An acidic protein surface poses a chemical problem: its carboxylates are already well served by water, so a binder must replace that solvation while also fitting the polar and nonpolar groups between them. The site considered here, on an ASCH domain-containing protein from Hoeflea, spreads such a mixture across helices, strands and loops.

Target sequence: MESGVTLTLQQALERYPGAQTYRPGDSEQLNRVIIDLMRAGRKTATCATPDEFEDDPESYPEVGRIDIALDWNGDPALATRTLSLETISYTQMDDSRIAAQGEFVDLEDWRKGYGAYYQRQGSFDPDMVFIYERFEVVDDFAAGEPA

Starting design, a 70-residue minibinder: SLEEIVKGMTPEEIRELFGEIARKEAKEFFKAIREAKEAGDEERVEELRAAFRQFQKDLHKLLIKYLKQQ

The predicted pose of the binder on its target:
Amino acid sequence: MESGVTLTLQQALERYPGAQTYRPGDSEQLNRVIIDLMRAGRKTATCATPDEFEDDPESYPEVGRIDIALDWNGDPALATRTLSLETISYTQMDDSRIAAQGEFVDLEDWRKGYGAYYQRQGSFDPDMVFIYERFEVVDDFAAGEPA
Amino acid sequence: SLEEIVKGMTPEEIRELFGEIARKEAKEFFKAIREAKEAGDEERVEELRAAFRQFQKDLHKLLIKYLKQQ
């Protein structure tokens, strides 16, 4: 087993046949923050609208599937396994689900972040339903480096 | 029927079932939306997006109903 070797995307996909790729976050800075949270074990869930998968339906999470999180350059950062998938409404989001997302300090923070996000996207609806995914990190493509 | 299927399931099992239903139906909506886009039918695209959002709300309300029945 090679320690400290950074894999290419092709090599990562060969290691995990059937994986879909995804790039967390909508900016380079947010991408780095999210990957760091996942790597540290502080982020074990994510929340998305189903509309986000309209143009890439194969990336919609599937329980048991291993997928590859990409950094902003398109290089593999982490592999994740989807553990569970559920729907949750905007008004039913709670503190335990927020804590698992790692990005928000409390419910008010989550609502501000998501309200503003969907207002910018033109799809805000306070009754909207989210896909809530729990996952585990199963590979860290930079894991050969000591913490 | 869904009522018969969820009988005796735990809340976690019900949530997982509904998550899978939501996933499968979303893919069917996305397929229909893609076909409407390829046909240049912008009105149909918006109708499908609205129907999809309403489906999500309706399915979630049904989920909550069954969770309360357990």

All structures and outcomes here come from computational prediction, and none has been confirmed by experiment.

The binder meets the target with its second and third helices. Each design is made from and compared with the working design, the best so far, which is initially the starting sequence. Target residues are always identified as such; all others belong to the binder.

## Design 1

Q: What follows from R to W at position 15 and H to E at position 60?

A: Predicted affinity falls sharply, and both edits are dropped. R15 forms a salt bridge with target E86, while H60 hydrogen-bonds to target T87 and Q92. The variant cannot be placed reliably, but removing a positive charge and adding a negative one plausibly suits this acidic surface poorly.

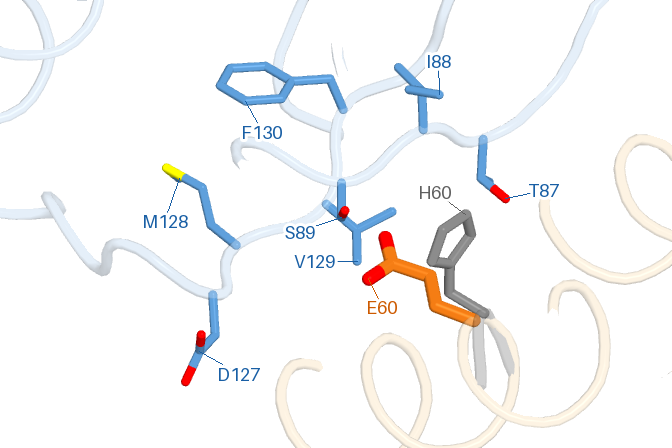
H to E at position 60, overlaid on the earlier pose near target T87, I88 and V129, with the old side chain gray, the new one orange and target residues blue. Dashes in these pictures mark polar contacts in a single prediction; the description keeps to bonds found in a majority of the models.

## Design 2

Q: What about R to F at position 23, F to R at position 30 and R to N at position 53?

A: The set is predicted to be strongly deleterious and is discarded. It removes the arginines that pair with target E62 and D51, and puts a charge where F30 rests against target F53, E54 and P57. With no dependable model of the new complex, any of these could be responsible.

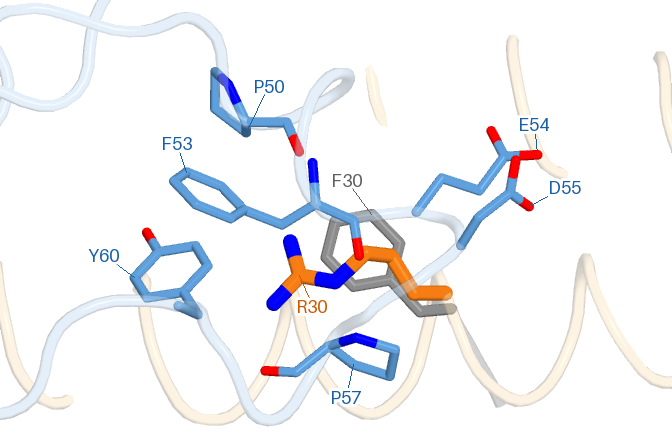
F to R at position 30, overlaid on the earlier pose near target F53, E54 and P57.

## Design 3

Q: How do K to L at position 57, H to F at position 60 and L to S at position 63 fare?

A: Computed binding goes down steeply, so the working design stands. L57 loses the salt bridge to target D125. F60 fills much the same space as histidine but cannot hydrogen-bond to target T87 and Q92, and S63 gives up a marginal contact. The lost polar interactions are a likely cause.

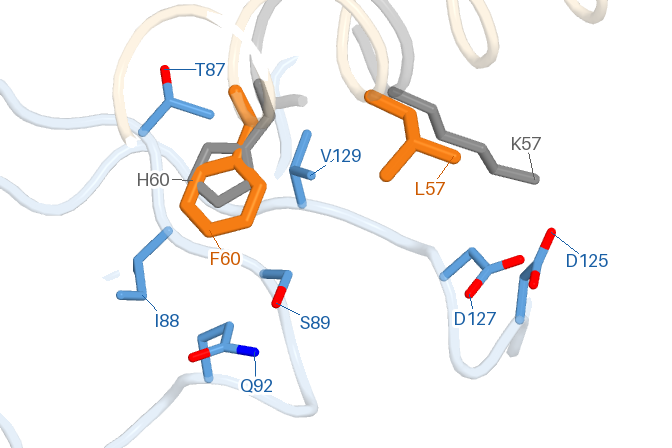
H to F at position 60 and K to L at position 57, with target T87, Q92 and D125.

## Design 4

Q: What happens with R to K at position 23 and Q to L at position 56?

A: Predicted affinity rises, and both edits enter the working design. K23 preserves the contacts with target Y60 and E62, while nearby K27 switches its salt bridge from target E58 to E62. On the third helix, L56 keeps glutamine's contact with target P50 and also reaches target V129. Spanning these nonpolar residues may explain the gain, though neither edit is tested alone.

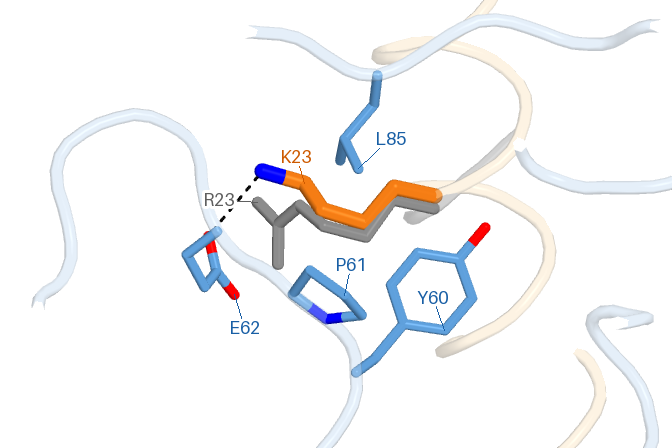
R to K at position 23, beside target Y60 and E62.

## Design 5

Q: What is the effect of R to N at position 53 with K to R at position 57?

A: The pair is predicted to destabilize the complex greatly and is not kept. R57 reproduces lysine's contacts with target D125 and D127. The short, neutral N53 loses the salt bridge to target D51 without finding another steady partner, making it the likelier cause.

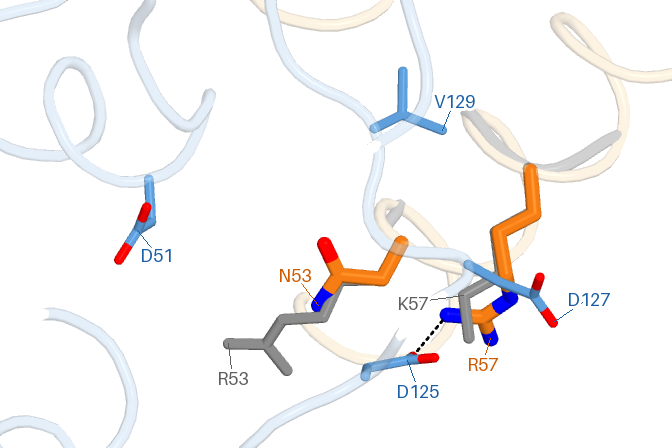
K to R at position 57 and R to N at position 53, with target D51, D125 and D127.

## Design 6

Q: What does R to H at position 53 do alone?

A: It is predicted to be beneficial and is carried forward. The salt bridge to target D51 becomes a hydrogen bond, and K27 gains contact with target Y60. Histidine may engage the carboxylate at a better distance, with less flexibility to lose than arginine.

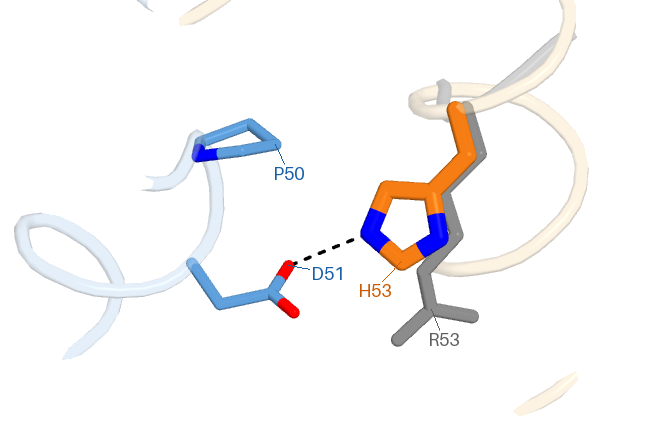
R to H at position 53, beside target P50 and D51.

## Design 7

Q: How does the complex respond to F to Y at position 55 and H to Q at position 60?

A: Computed binding goes up, making this the working design. Q60 retains the hydrogen bonds to target T87 and Q92 and adds one to the backbone of target T87. An amide, both donor and acceptor, seems well suited to this strand. Neither ring at position 55 contacts the target steadily, although an indirect contribution is possible.

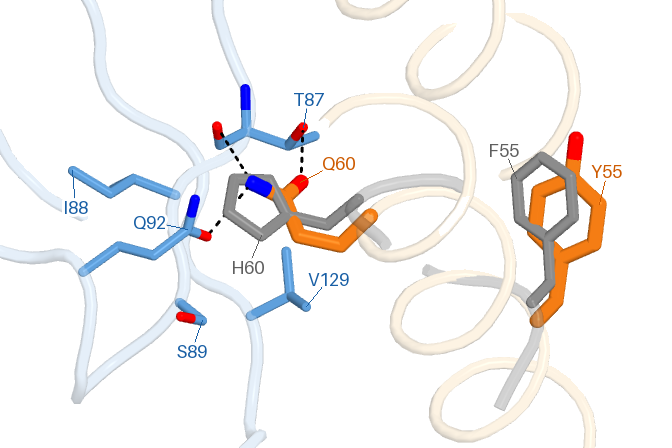
H to Q at position 60 and F to Y at position 55, with target T87, Q92 and V129.

## Design 8

Q: What comes of G to A at position 19?

A: The edit is predicted to be neutral, so glycine stays. The added methyl group turns a glancing approach to target L85 into packing, while K27 loses contact with target Y60. These small changes may offset each other.

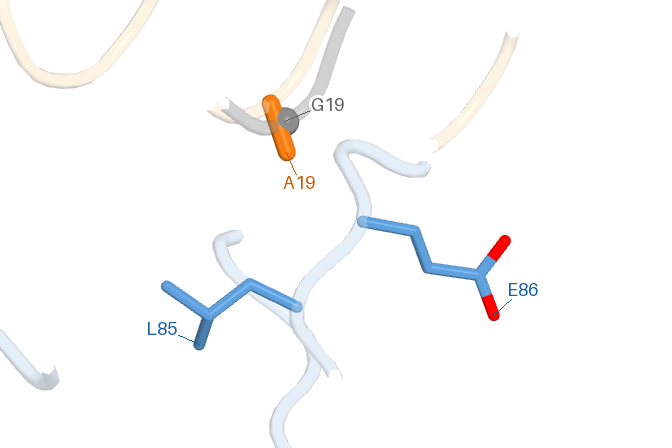
G to A at position 19, beside target L85 and E86.

## Design 9

Q: What results from K to R at position 23?

A: Predicted affinity is essentially unchanged, and the working design keeps lysine. Arginine lies against target Y60, E62 and L85, and A26 replaces K27 against target Y60. The salt bridges from positions 23 and 27 to target E62 both disappear, perhaps balanced by the added packing.

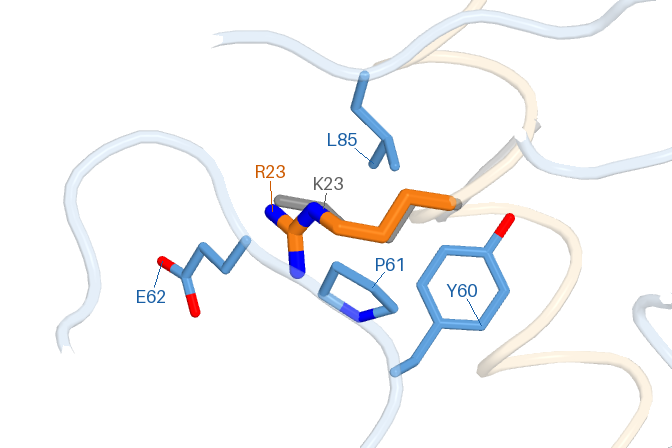
K to R at position 23, with target Y60, E62 and L85.

## Design 10

Q: How does H to R at position 53 fare in this background?

A: The variant is expected to be a weaker binder, so histidine remains. Its hydrogen bond to target D51 gives way to a faint contact from arginine. As in design 6, fit appears to matter more here than a full positive charge.

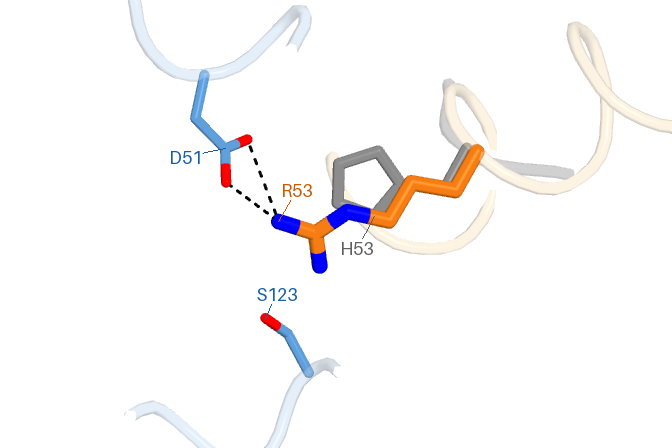
H to R at position 53, near target D51 and S123.

## Design 11

Q: What follows from K to R at position 23, K to F at position 27 and I to T at position 64?

A: Together they are predicted to stabilize the complex, and all join the working design. R23 keeps the salt bridge to target E62 and adds a hydrogen bond to the backbone of target P61, despite approaching the like charge of target R65. F27 gives up lysine's salt bridge but sets a ring against target Y60. T64 replaces packing against target Q92 with a hydrogen bond. Since the arginine edit alone is neutral, the gain probably needs at least one of the others.

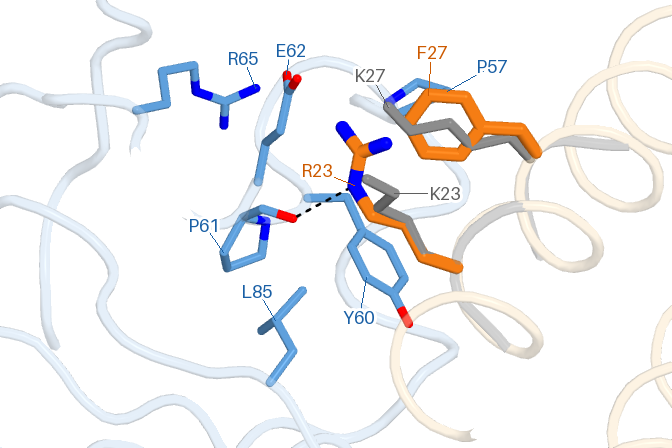
K to R at position 23 and K to F at position 27, with target Y60, P61, E62 and R65.

## Design 12

Q: What about F to R at position 27 with L to M at position 56?

A: Predicted affinity falls a long way, and neither edit is retained. R27 leaves target Y60 to pair with target E58, close to the positive target R65. M56 touches target V129 but loses target P50, and R23 loses its backbone hydrogen bond. The new salt bridge apparently cannot repay these costs.

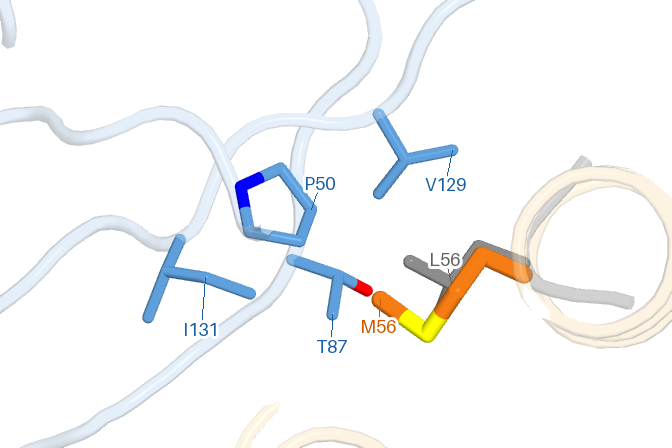
L to M at position 56, with target P50 and V129.

## Design 13

Q: What happens with R to H at position 15 and I to Y at position 33?

A: This is expected to be a much weaker binder and is set aside. In the working design, R15 pairs with target E86 and I33 rests on target E54. Histidine may fall short and tyrosine may crowd its neighbors, but the new arrangement is too uncertain to tell.

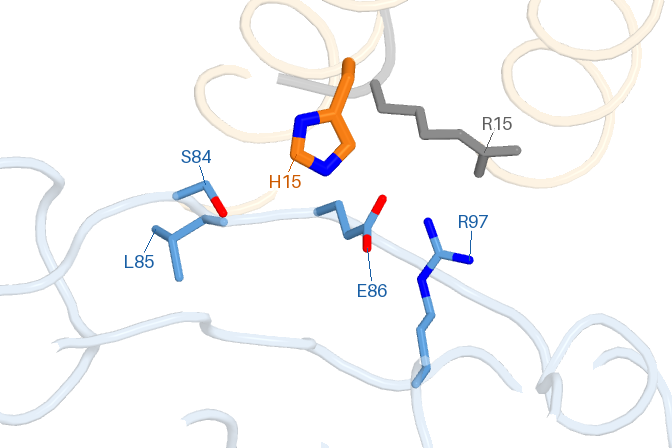
R to H at position 15, overlaid on the earlier pose near target E86 and R97.

## Design 14

Q: What is the effect of E to L at position 16 and Q to S at position 60?

A: Computed binding goes down, leaving the working design unchanged. L16 makes firmer contact with target S84 than glutamate does, but S60 loses the hydrogen bonds to target T87 and Q92. Although polar, serine is probably too short to replace glutamine.

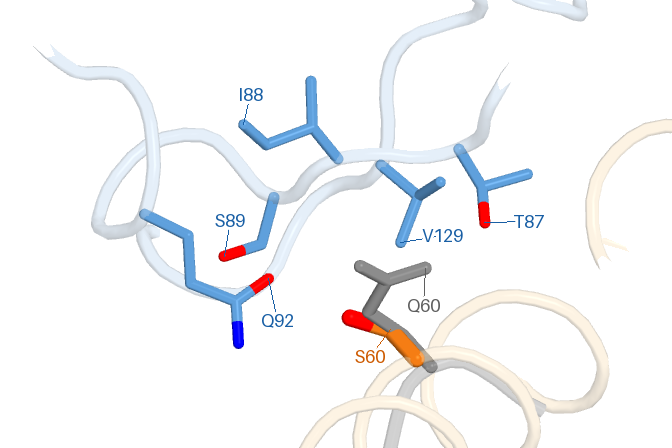
Q to S at position 60, with target T87, S89 and Q92.

## Design 15

Q: How do A to I at position 22 and L to K at position 56 fare?

A: They are predicted to be highly deleterious and are dropped. A22 only grazes target Y60 and T87, whereas L56 sits against target P50 and V129. No reliable pose emerges, so a buried lysine charge and crowding by isoleucine remain conjectures.

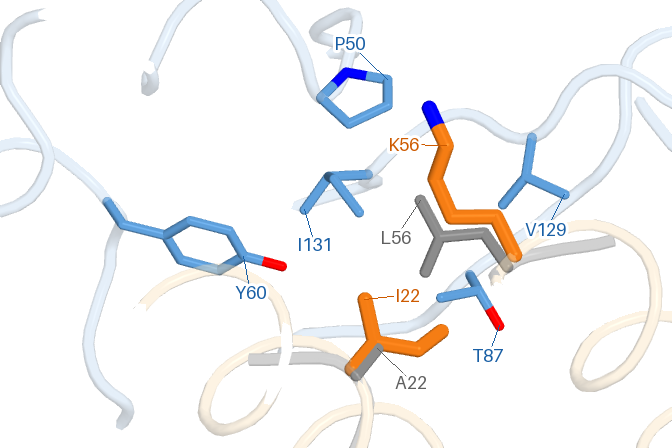
L to K at position 56 and A to I at position 22, overlaid on the earlier pose near target P50, Y60 and V129.

## Design 16

Q: What comes of F to T at position 30, H to R at position 53 and Q to F at position 60?

A: Predicted affinity falls steeply, and the edits are discarded. The binder adopts a different pose. T30 hydrogen-bonds to the backbone of target P57 and E58, R53 leaves target D51 for D55, and F60 meets target P50, V129 and I131. Losing both the broad packing of F30 and the hydrogen bonds of Q60 may unseat the original arrangement.

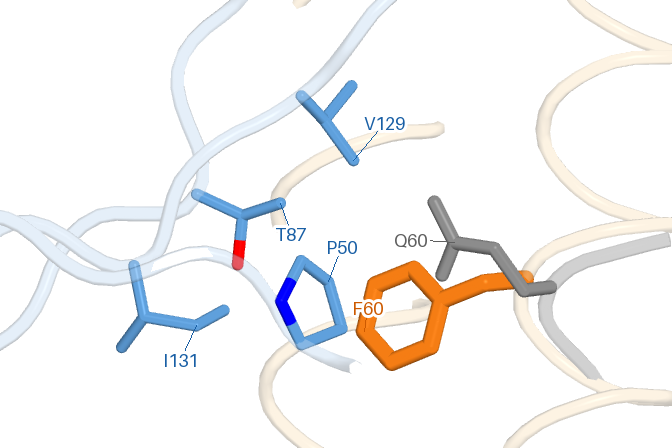
Q to F at position 60 near target P50, V129 and I131, with the old binder overlaid on the new pose.

## Design 17

Q: What results from R to H at position 15, G to L at position 19 and L to H at position 63?

A: Computed binding goes far down, so none is kept. H15 trades the salt bridge with target E86 for a hydrogen bond to the backbone of target L85. L19 fills space against both residues, while position 63 still only brushes target T87. Several contacts appear elsewhere, so the contacts explain the drop poorly, though the lost charge pair may contribute.

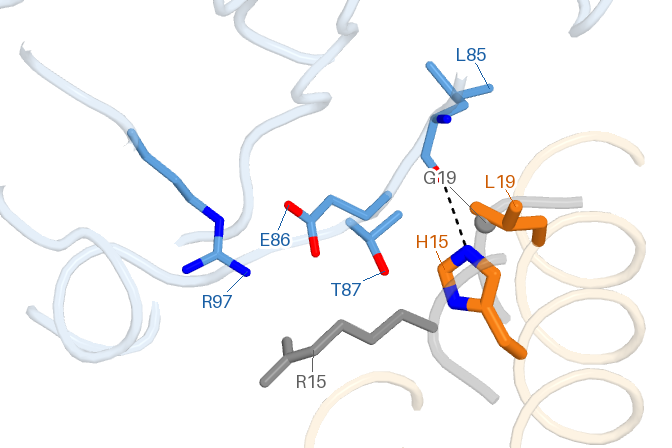
R to H at position 15 and G to L at position 19, with target L85, E86 and R97.

## Design 18

Q: How does the complex respond to F to L at position 30, F to N at position 52 and K to H at position 57?

A: The edits are predicted to destabilize it severely and are not adopted. L30 reaches the same target residues as phenylalanine with a smaller surface. N52 nearly loses target P50, H57 loses the salt bridge to target D125, and Q60 loses its backbone hydrogen bond. Several of these losses may add up.

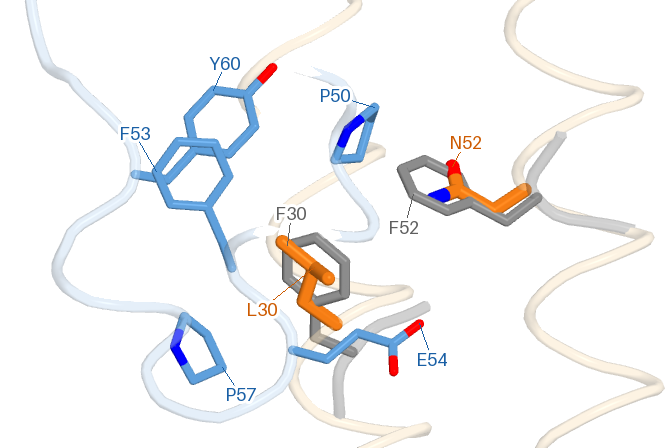
F to L at position 30 and F to N at position 52, with target P50, F53, P57 and Y60.

## What this target wants

The best overall is design 11, which is expected to be a far stronger binder than the start and has a confidently modelled interface.

Final sequence: SLEEIVKGMTPEEIRELFGEIARKEAFEFFKAIREAKEAGDEERVEELRAAFHQYLKDLQKLLTKYLKQQ

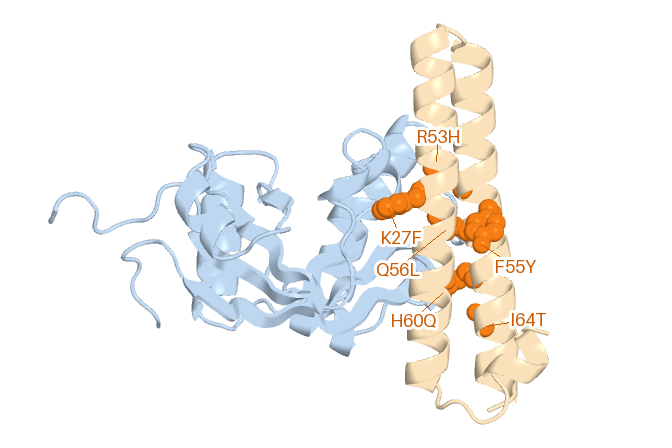
The final complex, with the target pale blue, the binder pale orange and side chains that differ from the start as orange spheres.

On the second helix, the predictions favor aromatic rings at positions 27 and 30, against target Y60 and, for F30, target F53 and P57. Positive side chains flank them, with R15 facing target E86 and R23 facing target E62. Lysine serves equally at position 23 in the one direct comparison. K37 and, on the third helix, R49 also pair with target E54, but are never varied.

On the third helix, the predictions favor nonpolar F52 and L56 over target P50, histidine at position 53 for target D51, and a positive charge at position 57 for target D125. Glutamine at position 60 supplies hydrogen bonds to target T87 and Q92, and threonine at position 64 adds another to the latter. Of these preferences, only H53 is isolated by single edits; the rest are inferred from combinations.

The predictions disfavor designs that put a charge at position 30 or 56, remove the positive charge at position 15 or 57, or place a short, acidic or purely nonpolar side chain at position 60. Even on this acidic surface, they favor a side chain that fits its local partner over one that merely carries the opposite charge.